The starting design is a 92-residue minibinder that sits against a thioredoxin domain-containing protein from Babesia, using an N-terminal loop and two of its helices. Every structure and binding outcome described here comes from computational prediction, and none has been measured.

Target sequence: MVTFGSAVFGGAFRTLLNTQRRYIVKVVKTPEEYEAGLKVKDYALAKFSASWCKPCQKSKVFVEELSDEHPEFHFLEVDVDELPQIADEEGVKSIPMYKIFKHGKVIDIHIGGDKQQLKEVIQKCQPG

Starting design: QPYKIPSLSPVDPKEAAKEFLEKIENIKEMSSNELQHLLHAAIMALKGKPSEEVKNKIRESLKEIERLIKEKGLKVSDNLQSFIDYLKEKLQ

In silico complex, binder last:
């Protein structure tokens, strides 16, 4: 059925048609998904993590909240044990590590679990 | 506090189990960094649902690491402790 009432401004418009809001952060399964994910929007944030990394797990809900607050970013999560080639190519030596991309190019990097510092890094990258 | 990524362990759980079984023979002489690599291989092996024999070897390695800490005063980094905790949780 066609979507009357779907003329809502902003990035949330598509989610009204599709009530799937469970995975705002894309968990990357393949190198191809990673490379494509950097190009989905003008901005991307890639989180590098692992299942055994407690600071990485503790920040999960906070990062999901950030993805909801910043629809101009495509949020990705990369498990370094499942995708070691991507971690090596990106020079990831410590986790959690966050890379911010604009038009597929790295514009900032944040390392560590400090939630306020991550929030400030994202806010700095925006025009307003 | 960021956690350092250990040196590469095999992504294939069966290869990781083989690496773990080979390395455990030298566990008494391992440095803290070598123990981190050993336990990371154990973590990768567990993703493949290994045999009970492999799981028991992992449990034995955790007990041996506790003994090494006590007897040799082995320094336990945040990474090594996180691997120990993770494996204990998964192997209850």
């Amino acid at each position: 059925m066609v979507t009357f009432g779907s003329a809502v401004f902003g990035g949330a418009f598509r989610t009204l048609l599709n009530t799937q809001r469970r995975y705002i952060v894309k968990v990357v399964k393949t190198p191809e998904e990673y490379e494509a994910g950097l190009k989905v929007k003008d901005y991307a944030l890639a989180k590098f993590s692992a299942s055994w990394c407690k600071p990485c797990q503790k920040s999960k809900v906070f990062v999901e909240e950030l993805s909801d607050e910043h629809p101009e970013f495509h949020f990705l999560e990369v498990d370094v044990d499942e995708l070691p080639q991507i971690a090596d190519e990106e020079g990831v030596k410590s986790i959690p590590m966050y890379k911010i991309f604009k038009h597929g190019k790295v514009i900032d990097i944040h390392i560590g679990g400090d939630k306020q510092q991550l929030k400030e890094v994202i806010q700095k990258c925006q025009p307003g | 506090q960021p956690y350092k990524i250990p040196s590469l362990s095999p992504v294939d759980p069966k290869e990781a189990a083989k690496e773990f079984l080979e390395k455990i023979e030298n566990i008494k002489e391992m440095s803290s960094n070598e123990l981190q690599h050993l336990l990371h291989a154990a973590i990768m092996a567990l993703k493949g649902k290994p045999s009970e024999e492999v799981k028991n070897k992992i449990r034995e390695s955790l007990k041996e690491i506790e003994r090494l800490i006590k007897e040799k005063g082995l320094k336990v980094s945040d990474n090594l402790q996180s691997f120990i905790d993770y494996l204990k949780e998964k192997l209850q």

The binder's loop runs along the target, with Y3 and I5 making backbone hydrogen bonds to target I95 and K93, respectively. Binder Y3, P6, I43, F83 and Y86 gather around target W52. Helix 2 of the binder meets target D81, and helix 4 forms a salt bridge from D85 to target K54. Substitutions are always in the binder, and each design is compared with the reference, the best design so far.

The first design is H40Q, in helix 2, where the histidine lies against target D81 and hydrogen bonds to it. It is predicted to bind worse, and no reliable pose emerges. Glutamine can also donate a hydrogen bond, so the ring's shape and rigidity may matter too.

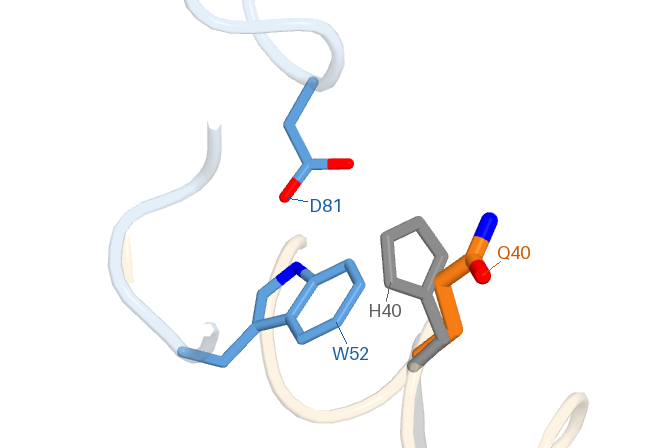
H40Q beside target W52 and D81, overlaid on the reference pose, with the old side chain gray, the new one orange and target residues blue. Here and below, any dashes link polar atoms that lie close in one sampled model; the discussion ignores those that don't recur across predictions.

P2V replaces a loop proline that rests on target I111. The modelled interface improves, and this design becomes the reference. Valine keeps the I111 contact and adds target S94, perhaps because a branched side chain on a freer backbone settles more closely into this stretch.

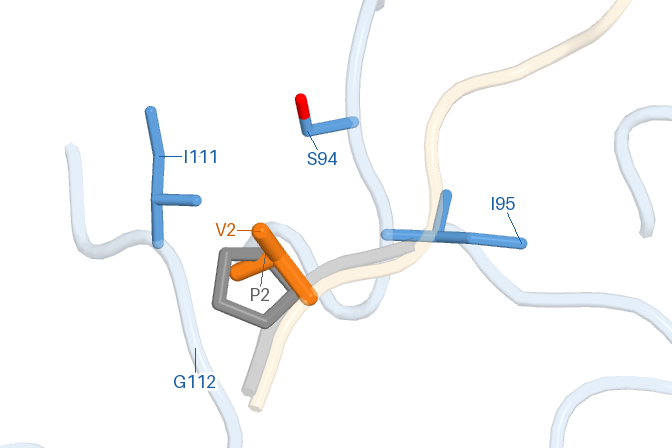
P2V with target S94, I95, I111 and G112.

S82I/Y86R alters helix 4, where S82 grazes target W52, and Y86 lies against target S51 and W52 and hydrogen bonds to S51. Predicted affinity decreases sharply, and the binder's placement becomes uncertain. Losing an aromatic neighbor of W52 is a plausible cause, though the isoleucine could also contribute.

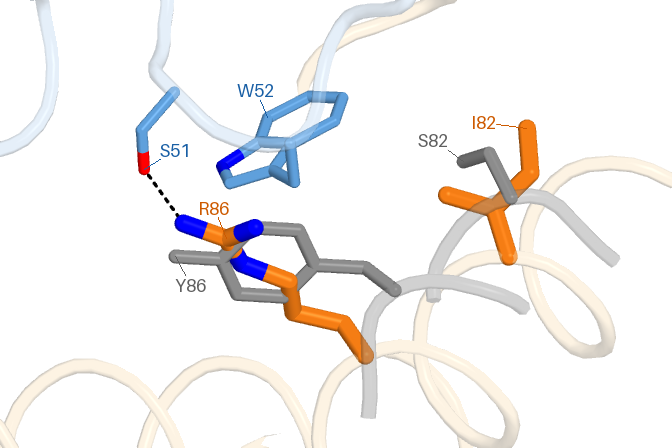
S82I/Y86R near target S51 and W52.

In K4D/F83L, the loop lysine being replaced only brushes target W52, K93 and S94, while the helix 4 phenylalanine packs against W52. This design underperforms in silico. Without a dependable pose, the effects of reversing a charge and removing a ring cannot be told apart.

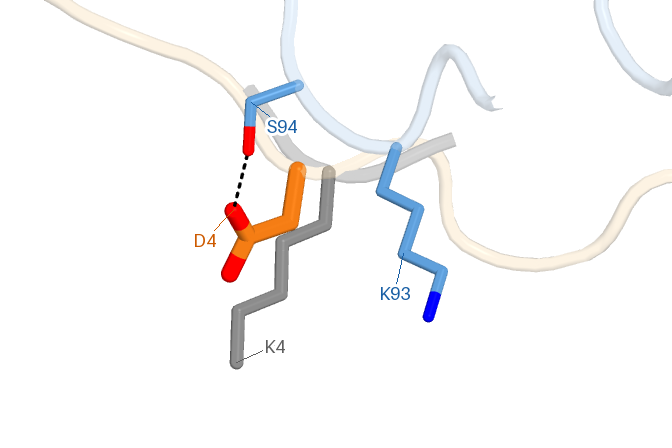
K4D beside target K93 and S94.

M44V shortens a helix 2 side chain that leans on target D81. The modelled interface deteriorates, leaving no trustworthy pose. Valine has less reach than methionine and is less suited to a helix, either of which might cost something in this background.

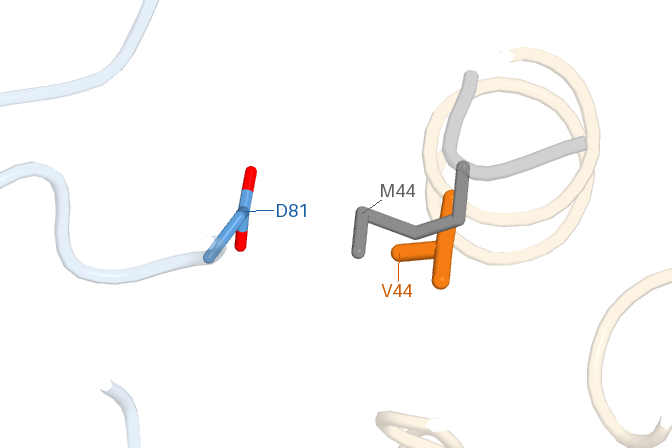
M44V next to target D81.

V2P/H37F restores the proline where valine touches target S94 and I111, and replaces a helix 2 histidine that has no stable target contact. The pair is predicted to bind worse and cannot be placed with confidence. That agrees with the earlier preference for valine over proline, although the part played by F37 is unknown.

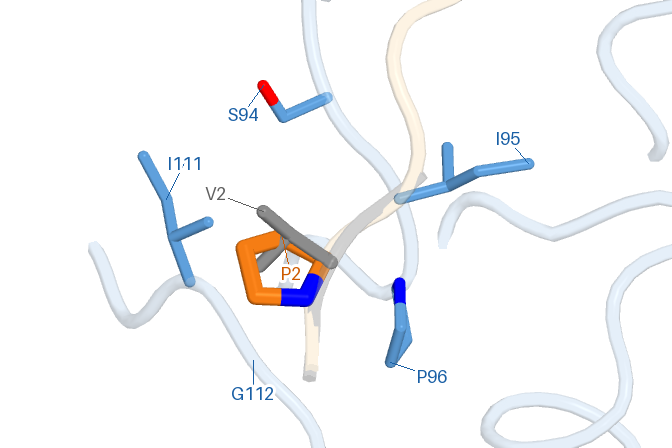
V2P with target S94, I95, P96, I111 and G112.

F83L is next made alone, removing the ring that rests on target W52. Predicted affinity decreases, again without a reliable pose. This substitution is therefore unfavorable even without K4D. Leucine is hydrophobic too, so the tryptophan probably favors the broad, flat face of phenylalanine.

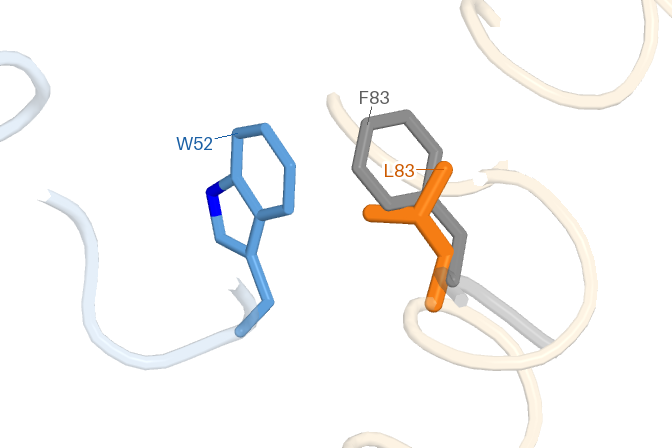
F83L beside target W52.

M44V/K47L changes helix 2 where M44 contacts target D81 and K47 forms a salt bridge with target E82. The design outperforms the reference in silico, and both substitutions are carried forward. V44 now barely reaches D81, while L47 lies against both D81 and E82. Elsewhere, the salt bridge from binder D85 to target K54 is recovered, and binder P6 leaves target W52.

Since M44V alone was unfavorable, the gain points to K47L. An exposed salt bridge is often worth little because water competes for both charges, and leucine may do more by covering the nonpolar parts of these acidic residues.

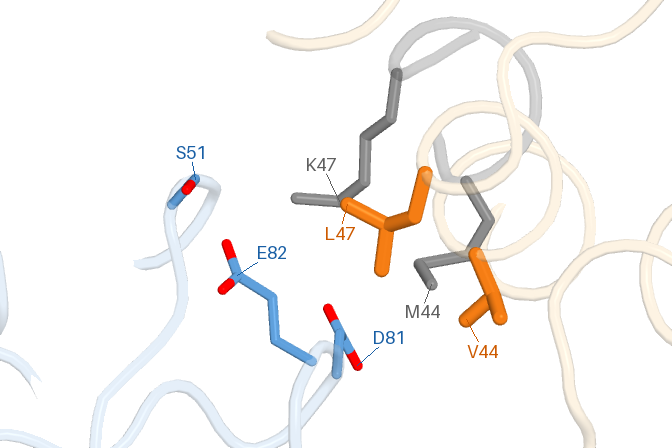
M44V/K47L with target S51, D81 and E82.

L47R puts a positive charge back where leucine covers target D81 and E82. The modelled interface deteriorates. Arginine touches both residues and hydrogen bonds to the D81 backbone, while binder P6 regains target W52 and binder Q1 loses target P55. As with lysine, the cost of desolvating and ordering a long charged side chain may outweigh its polar contact.

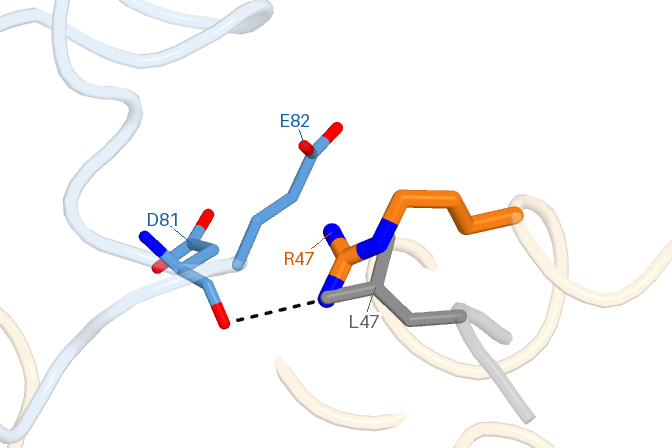
L47R beside target D81 and E82.

L8I swaps a loop leucine that touches target K93 for its isomer. Predicted affinity is essentially unchanged, and the reference stands. Isoleucine makes no lasting target contact, which suggests that the contact from this position contributes little.

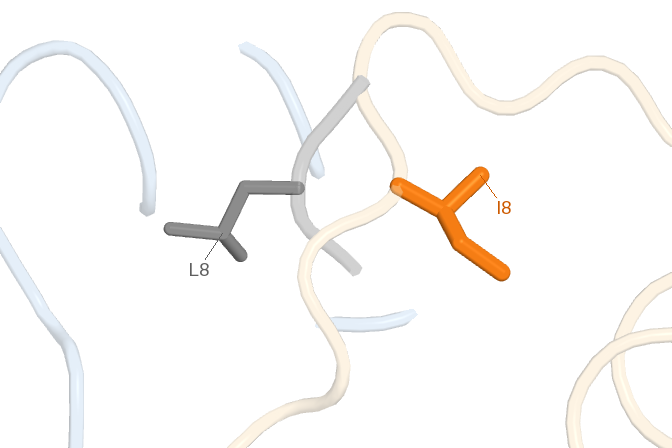
L8I, with the previous binder overlaid on the new pose and no target residue near enough to draw.

I5W/Y86L replaces the loop isoleucine nestled among target V80, V92, K93 and I95, together with the tyrosine lying on target S51 and W52. It is predicted to bind much worse, and no convincing pose is found. Tryptophan may crowd the hydrophobic patch, and leucine gives up a ring beside W52, but neither effect is isolated.

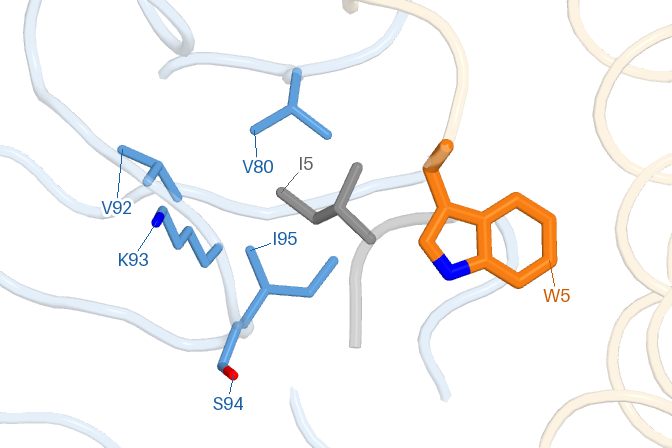
I5W overlaid on the reference pose, with target V80, V92, K93, S94 and I95.

V2H/E19K changes the valine on target S94 and I111 and a helix 1 glutamate with no steady target contact. The design performs about as well as the reference in silico and is not kept. H2 touches the same residues, K19 makes no lasting contact, and binder Q1 gains a backbone hydrogen bond to target G113. Position 2 seems able to accept more than one kind of side chain.

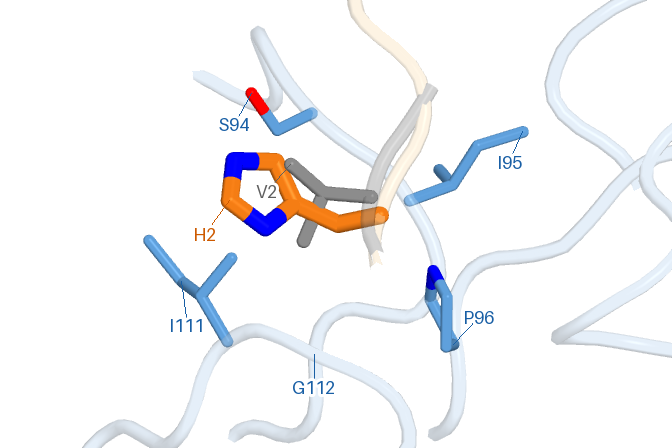
V2H with target S94, I95, P96, I111 and G112.

L8M/Q36M replaces the loop leucine beside target K93 and a helix 2 glutamine that has no persistent contact. Predicted affinity increases, making this the reference. Neither methionine touches the target steadily, so direct contacts do not explain the gain. The pose does shift: binder Y3 reaches target K54, binder H40 reaches target W52, binder S82 hydrogen bonds to the W52 backbone, and binder I5 loses target I95.

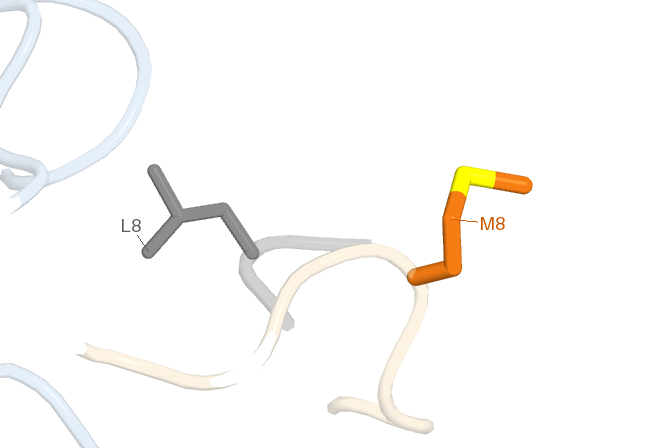
L8M, with the previous binder overlaid on the new pose and no target residue within drawing range.

Y3W/I43V enlarges the loop tyrosine that spans target W52, C53, K54 and P55, and trims the helix 2 isoleucine on W52. The modelled interface deteriorates greatly. W3 keeps the tyrosine's partners, but V43 only skims target W52 and D81. Binder H40 and S82 lose their W52 contacts and binder V2 loses target I95, although binder I5 regains I95 and P6 regains W52. Either substitution could be disturbing the fit around the target's tryptophan.

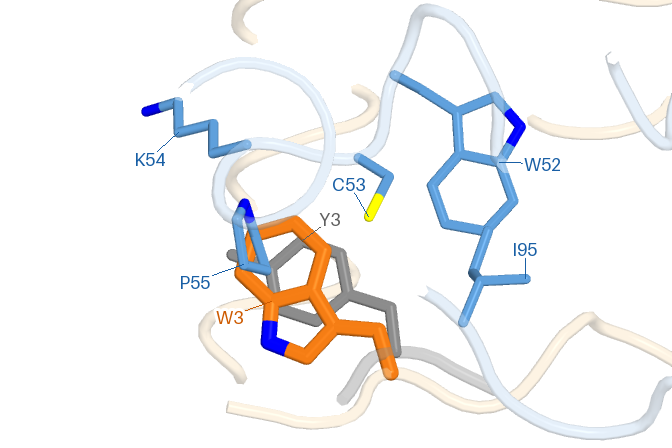
Y3W against target W52, C53, K54, P55 and I95.

I5V/N79L shortens the isoleucine on target V80, V92 and K93 and replaces a helix 4 asparagine that hardly touches target W52. This design is predicted to bind better and takes over as the reference. V5 keeps its backbone hydrogen bond and trades target V92 for S94 and I95. L79 packs against W52, as binder P6 does once more, while binder S82 loses its hydrogen bond. A closer-lying loop and more nonpolar cover for W52 are both plausible reasons, and the credit cannot be divided.

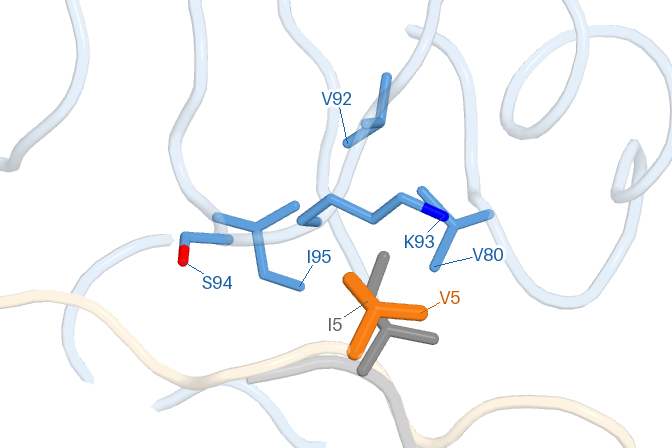
I5V with target V80, V92, K93, S94 and I95.

V5Y/V44R enlarges two valines, the first on target V80, K93, S94 and I95, the second at the edge of target D81. The design underperforms in silico. R44 nevertheless forms a salt bridge with D81 and a hydrogen bond to the V80 backbone, and Y5 touches target W52, V80, V92 and K93. However, binder V2 loses target S94 and I95, and binder Y3 loses target K54. The tyrosine may be levering the loop away, or the arginine may not repay its desolvation.

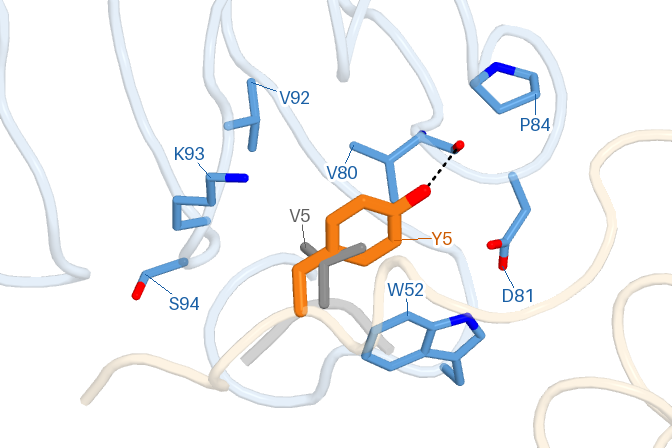
V5Y among target W52, V80, D81, P84, V92, K93 and S94.

Y3W is then made by itself, replacing the tyrosine that covers target W52 through P55 and bonds through its backbone to target I95. Predicted affinity decreases steeply, so this substitution needs no help from I43V to do harm. Tryptophan retains all those contacts, and the only loss is between binder V2 and target I95. That hardly explains so large a drop, though the bigger ring may fit less comfortably.

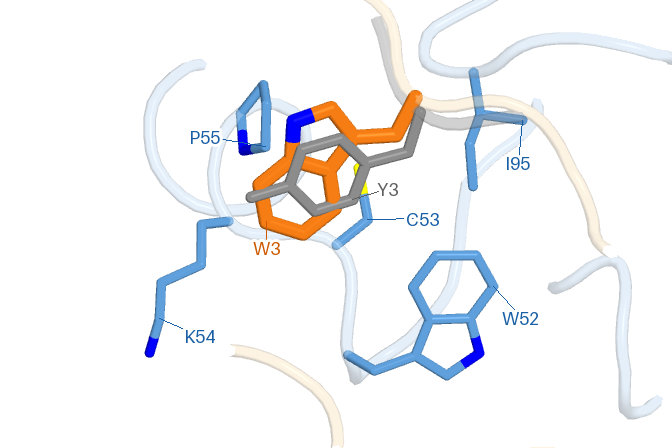
Y3W with target W52, C53, K54, P55 and I95.

Q1F/F83H replaces the N-terminal glutamine on target P55 and the phenylalanine on target W52. It is predicted to bind far worse. F1 makes only glancing contact with target P55, I95, P96, G112 and G113, while H83 stays on W52. Binder Y86 gains a hydrogen bond to target S51, but binder Y3 loses target K54 and binder H40 no longer packs against target D81. A smaller, more polar ring at 83 may suit W52 poorly, although F1 could share the blame.

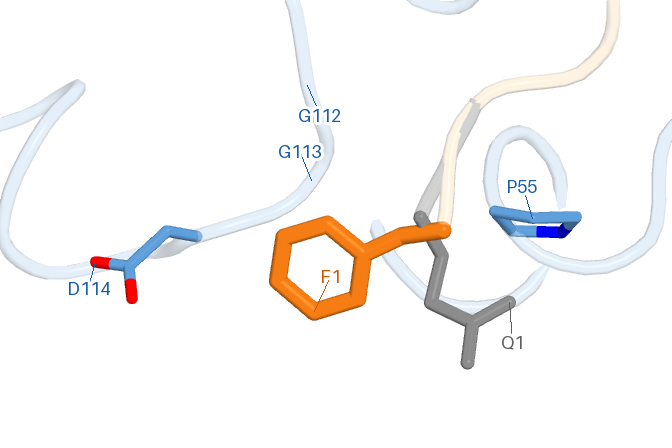
Q1F near target P55, G112, G113 and D114.

The best design overall is the one that introduced I5V/N79L. It carries P2V, I5V, L8M, Q36M, M44V, K47L and N79L, has a confidently modelled interface, and is predicted to bind far better than the starting design.

Final design: QVYKVPSMSPVDPKEAAKEFLEKIENIKEMSSNELMHLLHAAIVALLGKPSEEVKNKIRESLKEIERLIKEKGLKVSDLLQSFIDYLKEKLQ

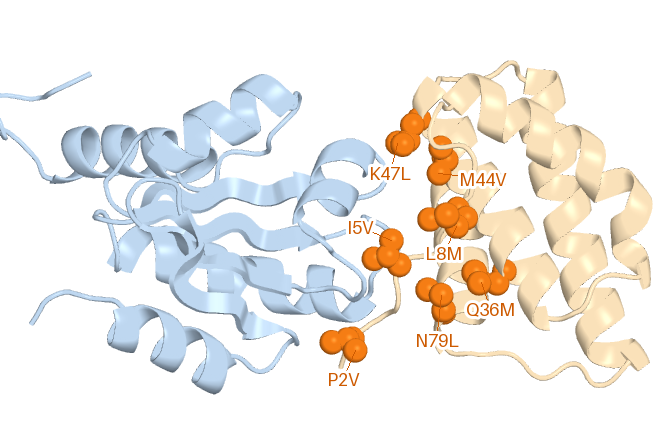
The final complex, with the target pale blue, the binder pale orange and side chains that differ from the start shown as orange spheres.

For this target, the predictions favor a binder that surrounds target W52 with aromatic and aliphatic side chains. Tyrosine at binder position 3 and phenylalanine at 83 have the clearest support, while I43, L79 and Y86 complete the cluster but were only changed in pairs. Along target K93 to I95, they favor a loop held by backbone hydrogen bonds, with a compact hydrophobic residue at 5 and valine rather than proline at 2. At target D81 and E82, they favor histidine at binder position 40 and leucine at 47. Binder D85 pairs with target K54 in the final model, though its importance is untested.

The predictions argue against tryptophan at 3, leucine at 83, lysine or arginine at 47 and, less certainly, large rings at 5 or loss of the ring at 86. Close nonpolar fit appears to count for more here than extra bulk or a positive charge placed beside the target's acidic residues.